A phenylalanine on one of the target's helices lay within reach of two helices of the binder, with acidic residues close by. The target was uridine kinase from Eubacteriales, possibly a single domain of it, and the binder was a 78-residue minibinder.

Target sequence: MIHSTLEVIKSRIQLLLQEKQPILIAIDGRCGAGKTTLAADLQMLCSCNVVHMDHFFLRPEQCTPERLNTAGGNVDHERFLQEVLIPLNRSEALSYRPYDCQTQALTEEIQISPKPINIIEGSYSCHPSLNKYYDLTIFLTIDETEQMHRIECRNGKSAALQFREKWIPLEERYFSAYSIAEFCDLRFHMGNSTARQVNTDA

Starting design: QRSPRQFEYFAKYLGITPEQFKELMQALAAGDDEEFRRLAERYGLSDIDYRYLLRKRKKLIRLFRSPDVQRFLRYALQ

Modelled complex:
Amino acid sequence: MIHSTLEVIKSRIQLLLQEKQPILIAIDGRCGAGKTTLAADLQMLCSCNVVHMDHFFLRPEQCTPERLNTAGGNVDHERFLQEVLIPLNRSEALSYRPYDCQTQALTEEIQISPKPINIIEGSYSCHPSLNKYYDLTIFLTIDETEQMHRIECRNGKSAALQFREKWIPLEERYFSAYSIAEFCDLRFHMGNSTARQVNTDA
Amino acid sequence: QRSPRQFEYFAKYLGITPEQFKELMQALAAGDDEEFRRLAERYGLSDIDYRYLLRKRKKLIRLFRSPDVQRFLRYALQ
């Protein structure tokens, strides 16, 4: 029987729910690898919250040279910790305003009610300041060629060039600096039509 | 290579010095659970940090024992 990515993760969630609630799950990995789709699929299968890390990029006034020179420093992990992870860990209702990079402004408030299962999805989710809060961490990766193809299909050629020249190098610096993939509990390599588990910690 | 910088980053995000983290890792790698607990209390690790280190102990011990980290600890820490 071929294990699906969803079946492996669902089984781990069921085991975790036997031990505690709430549980916090991170889906980190390379852009184009399918993190957002995986989070949406999990949300369809169970009653869970999904919070997107790309709502928390730095605002322009936070973009000092020192901050931007730090691996993972382009994410406001301090705001994410205070406004999202801490309340989720306490089973508290929370609210936050996503930051929209295109308009360079905070947008309308999102309110989140407590739920047993909470998924954080996006590159940088496993930043060292955040990683200790998760009960399960997942890393999705994809070949560079397929990554670029998916980004072009999703965002168009112009945006894909900016991903290749700016956003992907920033992600790779973060992944390397903190060995993000190695320290995640589960790793999946996302192929054209299938995913397979790359490595397991027995 | 990347392993030495990662060791320093872990210490930073735990709120302790690299030398304190080295002592914690020496106890963890030796399987000395009582010394590990004692050091964690002495250095003021939060409960969540303490549990994180235990949960990731196999990966942390692998990092600690790597040649690059051992060279860093020998020559960069006094």

That phenylalanine was the target's F183, contacted by F10 from binder helix 1 and by K56, K59 and L60 from binder helix 4. Each trial applied script-chosen changes to the running best. All structures and outcomes were computed, with each verdict resting on a structure prediction model's interface score rather than on an experiment.

## Trial 1: Q6K

The binder's Q6, in helix 1, lay against target Y178 and S179, hydrogen bonding to the Y178 backbone and to S179. With lysine there, predicted binding was improved, and this became the running best. K6 kept the S179 bond and exchanged Y178 for target A177, a shift that did not by itself explain the gain.

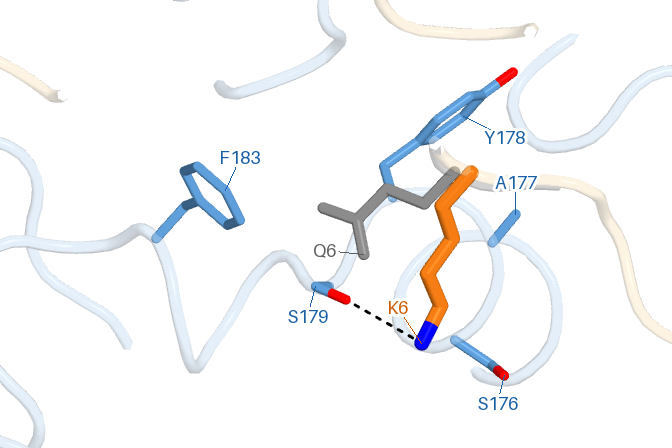
Q6K beside target S176, A177, Y178 and S179, with the old side chain gray, the new one orange and target residues blue. In every panel, a dashed line is a polar contact in that particular model; the text follows the consensus of the predictions, so the two can differ.

## Trial 2: S66T

The binder's S66 sat in a loop with no lasting target contact. Threonine was predicted to be tolerated, but was not kept. It made no steady contact either, which probably explained the indifference.

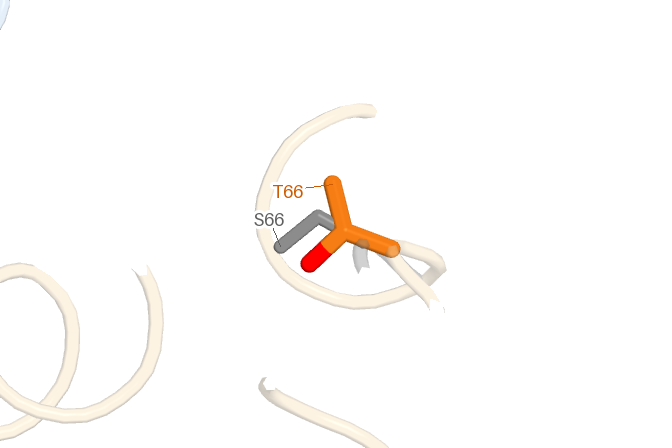
S66T, with no target residue near enough to draw.

## Trial 3: K59Y

In binder helix 4, K59 rested on target E182 and F183 and hydrogen bonded to the C184 backbone, close to the like charge of R187. Tyrosine was predicted to be severely damaging and was discarded. The binder could no longer be placed with confidence. Perhaps a rigid, neutral ring could not replace a flexible, positive chain beside an acid and a backbone carbonyl.

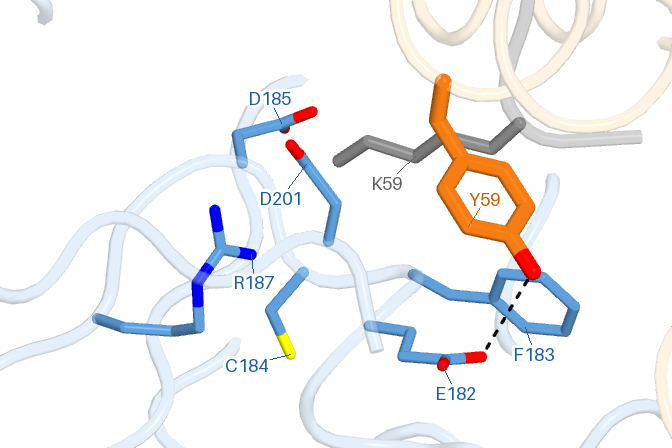
K59Y among target E182, F183, C184 and R187.

## Trial 4: A76V

A76, in binder helix 5, had no consistent partner on the target. Valine left predicted binding essentially unchanged, so the running best stood. V76 also stayed off the interface, and a salt bridge that appeared between binder R62 and target D201 brought no evident benefit.

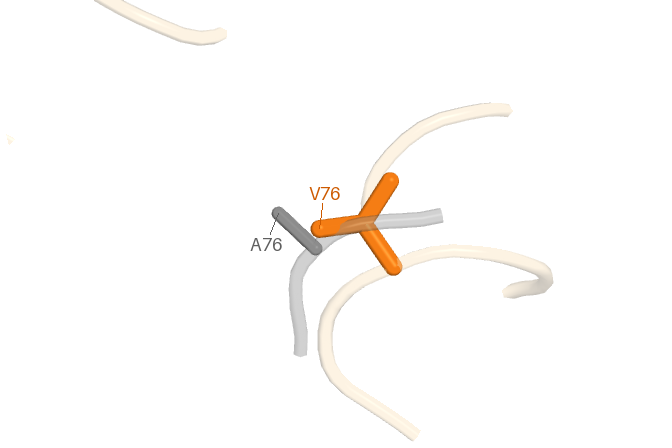
A76V, with no target residue in drawing range.

## Trial 5: K6F/I48E

The binder's K6 touched target A177 and S179, while its I48, in helix 4, leaned on target K132 and Y133. The pair was far inferior by the score and was dropped. F6 reached target Y178 and F183, and binder K56 and L63 gained contacts, but E48 only grazed target N89 and Y133. Lost nonpolar packing at position 48 may have outweighed those gains, although the bulky F6 could also have been responsible.

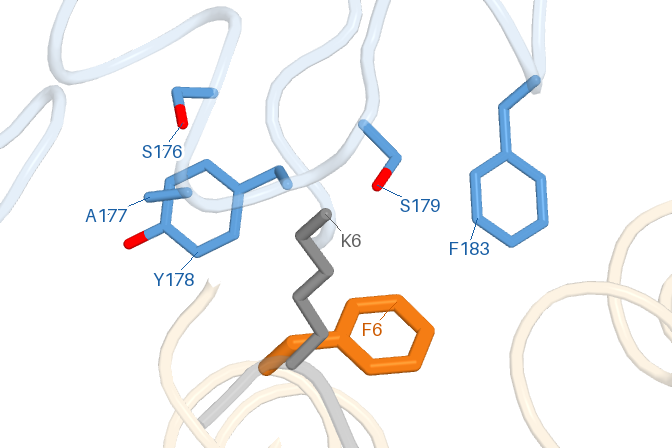
K6F beside target A177, Y178, S179 and F183.

## Trial 6: F21L/A76V

Neither F21, in binder helix 2, nor the binder's A76 engaged the target steadily. Together the changes were expected to hurt, and they were set aside. The new residues found no target partners either. Since A76V alone had been neutral, F21L was the likelier cause, possibly through the binder's own packing.

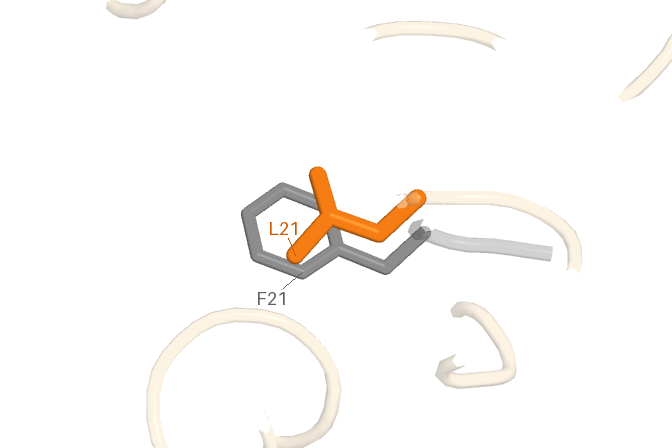
F21L, with no target residue close enough to show.

## Trial 7: R55K

From helix 4, the binder's R55 hydrogen bonded to the backbone of target Y134. Lysine was about equal by the score, and arginine stayed. K55 bonded to the backbones of target Y134 and D135 and formed a salt bridge with D185, while binder K56 settled against target F183. Either positive side chain seemed able to serve as the donor here.

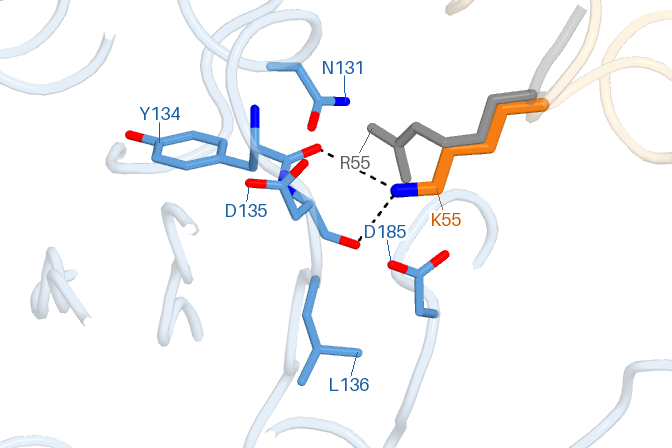
R55K near target Y134, D135 and D185.

## Trial 8: P4I/K56E

The binder's loop residue P4 had no stable target contact, whereas K56, in helix 4, bonded to the backbone of target F183 and paired with D185. Predicted binding was sharply reduced, and neither change was retained. I4 remained unengaged, and E56 put a negative charge beside target D185. Turning attraction into repulsion was the likely cost, though K56E was not tried alone.

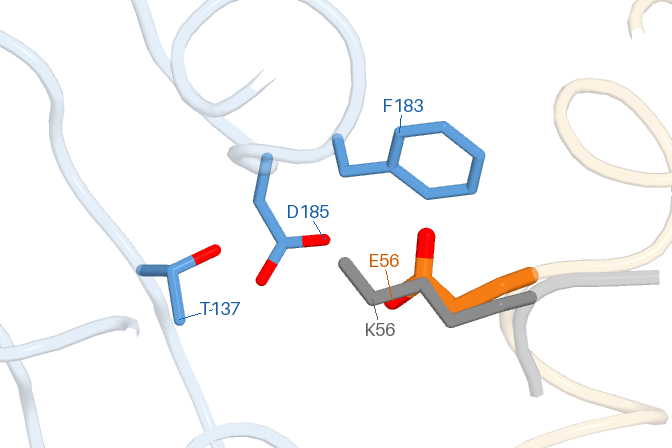
K56E near target T137, F183 and D185.

## Trial 9: Y52E

Y52, in binder helix 4, lay across target N131 and K132 and hydrogen bonded to N131. Glutamate was expected to reduce affinity greatly, so tyrosine remained. No reliable arrangement of the complex emerged. A negative charge near target K132 was apparently a poor substitute for a broad ring with a hydroxyl group.

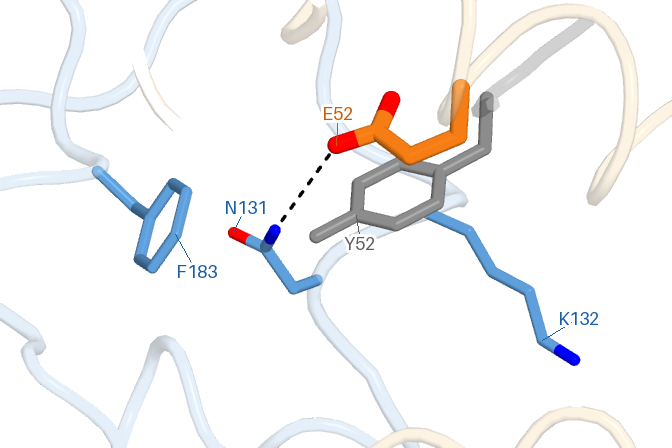
Y52E with target N131, K132 and F183.

## Trial 10: P4V/K6Q

This trial replaced the binder's unengaged P4 and restored glutamine in place of K6, which touched target A177 and S179. The result was inferior by the score and was not adopted. V4 found no partner, Q6 bonded to target Y178 and S179 and touched F183, and binder D49 lost its packing against target K132. The outcome agreed with trial 1 in favoring lysine over glutamine, though P4V may have contributed.

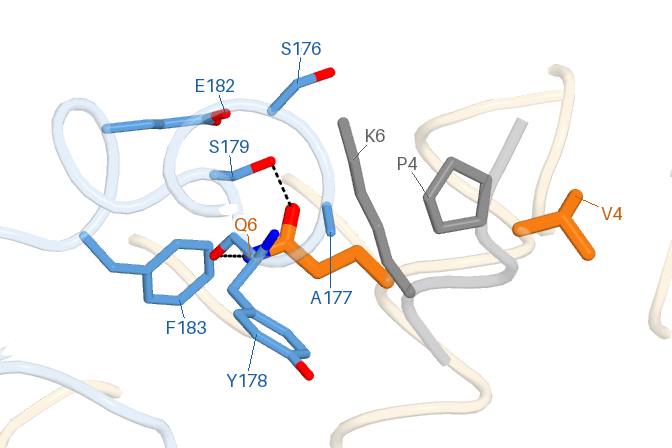
P4V/K6Q with target A177, Y178, S179 and F183.

## Trial 11: R62F

The binder's R62, in helix 4, formed a salt bridge with target E182. Phenylalanine was predicted to be damaging, leaving the running best as it was. F62 held no steady contact, suggesting that a useful charge pair had been lost with nothing in return.

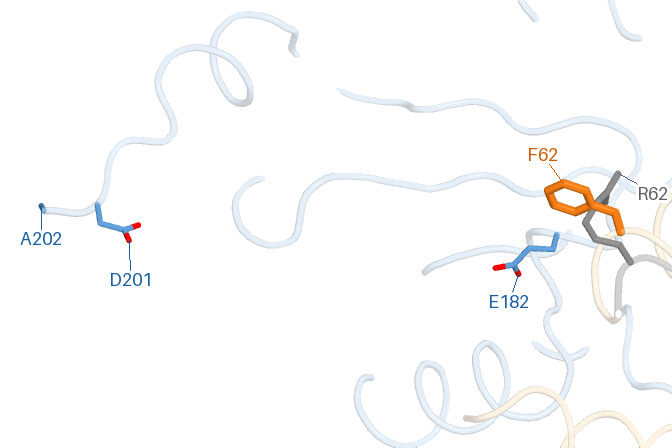
R62F near target E182, D201 and A202.

## Trial 12: Y13A/R62H

Y13, in binder helix 1, covered target H127, P128, S129 and Y178, and binder R62 paired with target E182. These changes were expected to hurt badly and were rejected. A13 merely brushed target P128 and K132, H62 scarcely reached E182, and binder K59 lost its bond to the target's C184 backbone. Both replacements were probably too short, but their shares of the loss could not be separated.

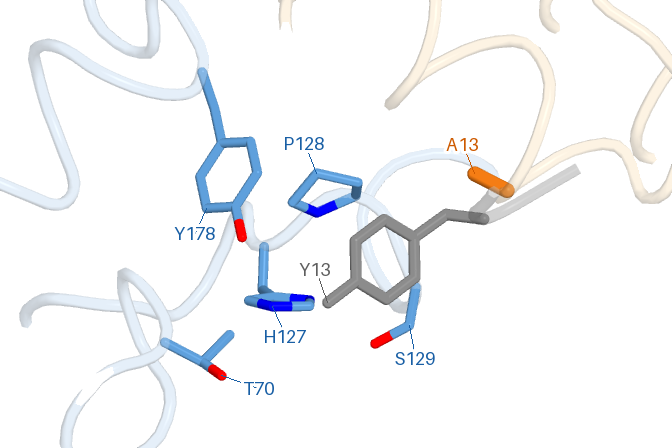
Y13A with target H127, P128, S129 and Y178.

## Trial 13: K6V/D49E

The binder's K6 contacted target A177 and S179, and its D49, in helix 4, met target K132 through packing and a salt bridge. The pair was expected to enhance affinity and became the running best.

V6 nestled against target Y178, and E49 preserved both interactions with K132. The binder's N-terminus also engaged further: Q1 and S3 bonded through their backbones to target S176, and R2 formed a salt bridge with target E182. A compact valine may have let this segment settle, or the longer acid may have suited K132. Neither change was tested alone.

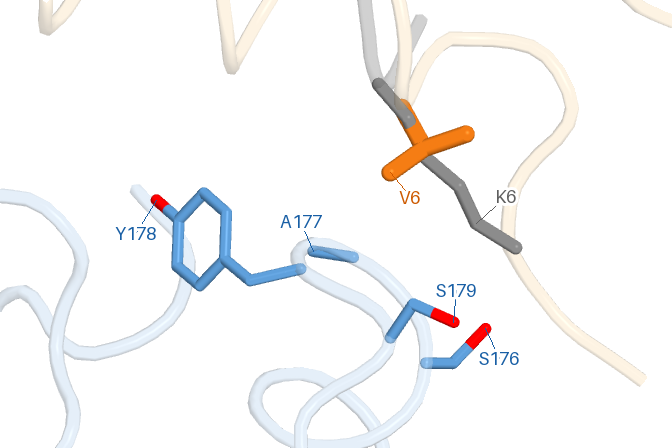
K6V beside target S176, A177, Y178 and S179.

## Trial 14: Y9I/L60V

Y9, in binder helix 1, rested on target A177 and Y178, and L60, in binder helix 4, on target F183. Predicted binding was greatly reduced, so both originals stayed. I9 retained only Y178, V60 hardly reached F183, and binder Q1 and S3 lost their bonds to target S176. The smaller side chains plausibly loosened the fit, though either could have dominated.

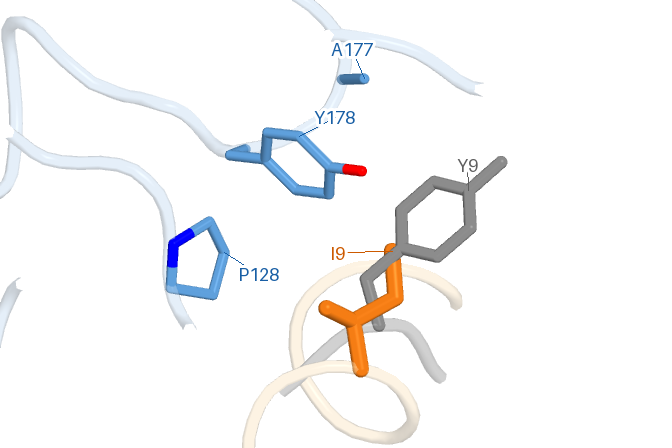
Y9I with target P128, A177 and Y178.

## Trial 15: Q1L/R55W

The binder's terminal Q1 bonded through its backbone to target S176, and its R55 to the backbone of target Y134. This variant was inferior by the score and went no further. L1 only skimmed S176, while W55 lay against target Y134, D135 and D185 without the hydrogen bond. That acidic patch may prefer arginine or lysine, but the looser terminus could also have mattered.

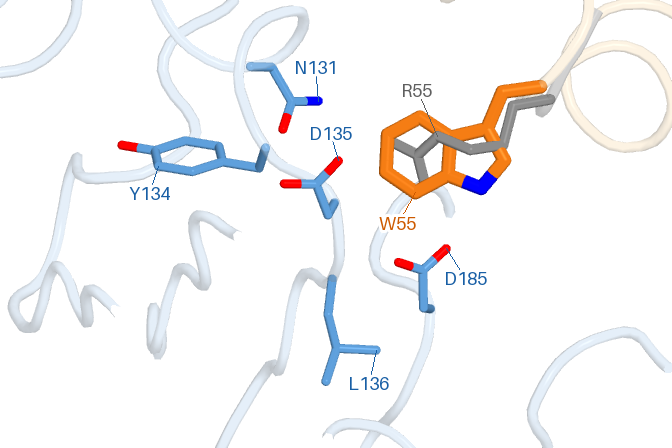
R55W near target Y134, D135 and D185.

## Trial 16: L14N

L14, in binder helix 1, made no persistent target contact. Asparagine was expected to reduce affinity and was not carried forward. N14 lightly touched target K132 and binder V6 gained contact with target S179, but binder Q1 and S3 lost their bonds to target S176. Leucine may have held helix 1 in position through nonpolar packing within the binder.

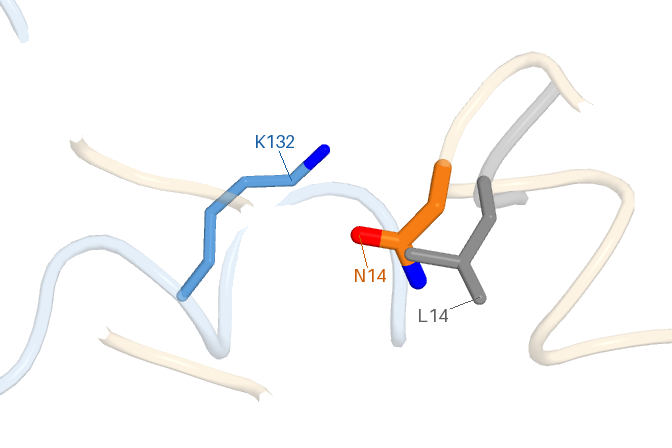
L14N near target K132.

## What the target favored

The overall best came from trial 13. It differed from the start by Q6V/D49E, had a confidently predicted interface, and was far superior to the start by the score.

Final design: QRSPRVFEYFAKYLGITPEQFKELMQALAAGDDEEFRRLAERYGLSDIEYRYLLRKRKKLIRLFRSPDVQRFLRYALQ

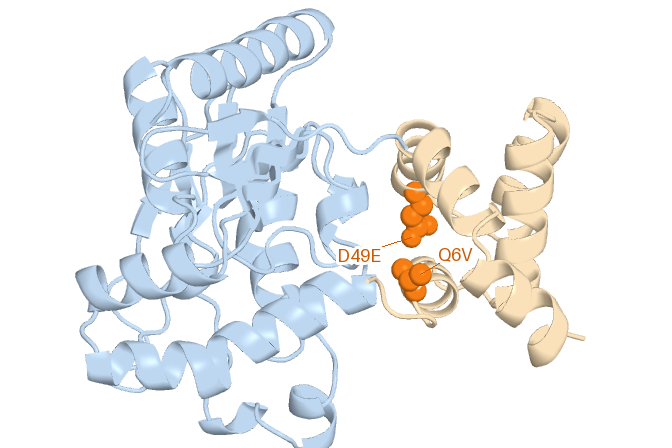
The whole final complex, with the target pale blue, the binder pale orange and the Q6V/D49E side chains as orange spheres.

The predictions favored substantial aromatic and nonpolar side chains across the interface: binder Y9 and Y13 around target Y178 and P128, binder Y52 and I48 against target K132, and binder F10, L60 and L63 on target F183. Of these, only Y52 was tested alone. At binder position 6, lysine outperformed glutamine, and valine did better still when paired with E49, an acid facing target K132.

Along the target's acidic stretch around E182 and D185, the predictions favored long, positive side chains at binder positions 56, 59 and 62, with either arginine or lysine at 55. They disfavored designs that put aromatic rings at binder positions 55, 59 or 62, placed glutamate at 48, 52 or 56, or shrank the packing residues. They also favored keeping binder L14 and probably F21, which may have supported the interface without steadily touching the target.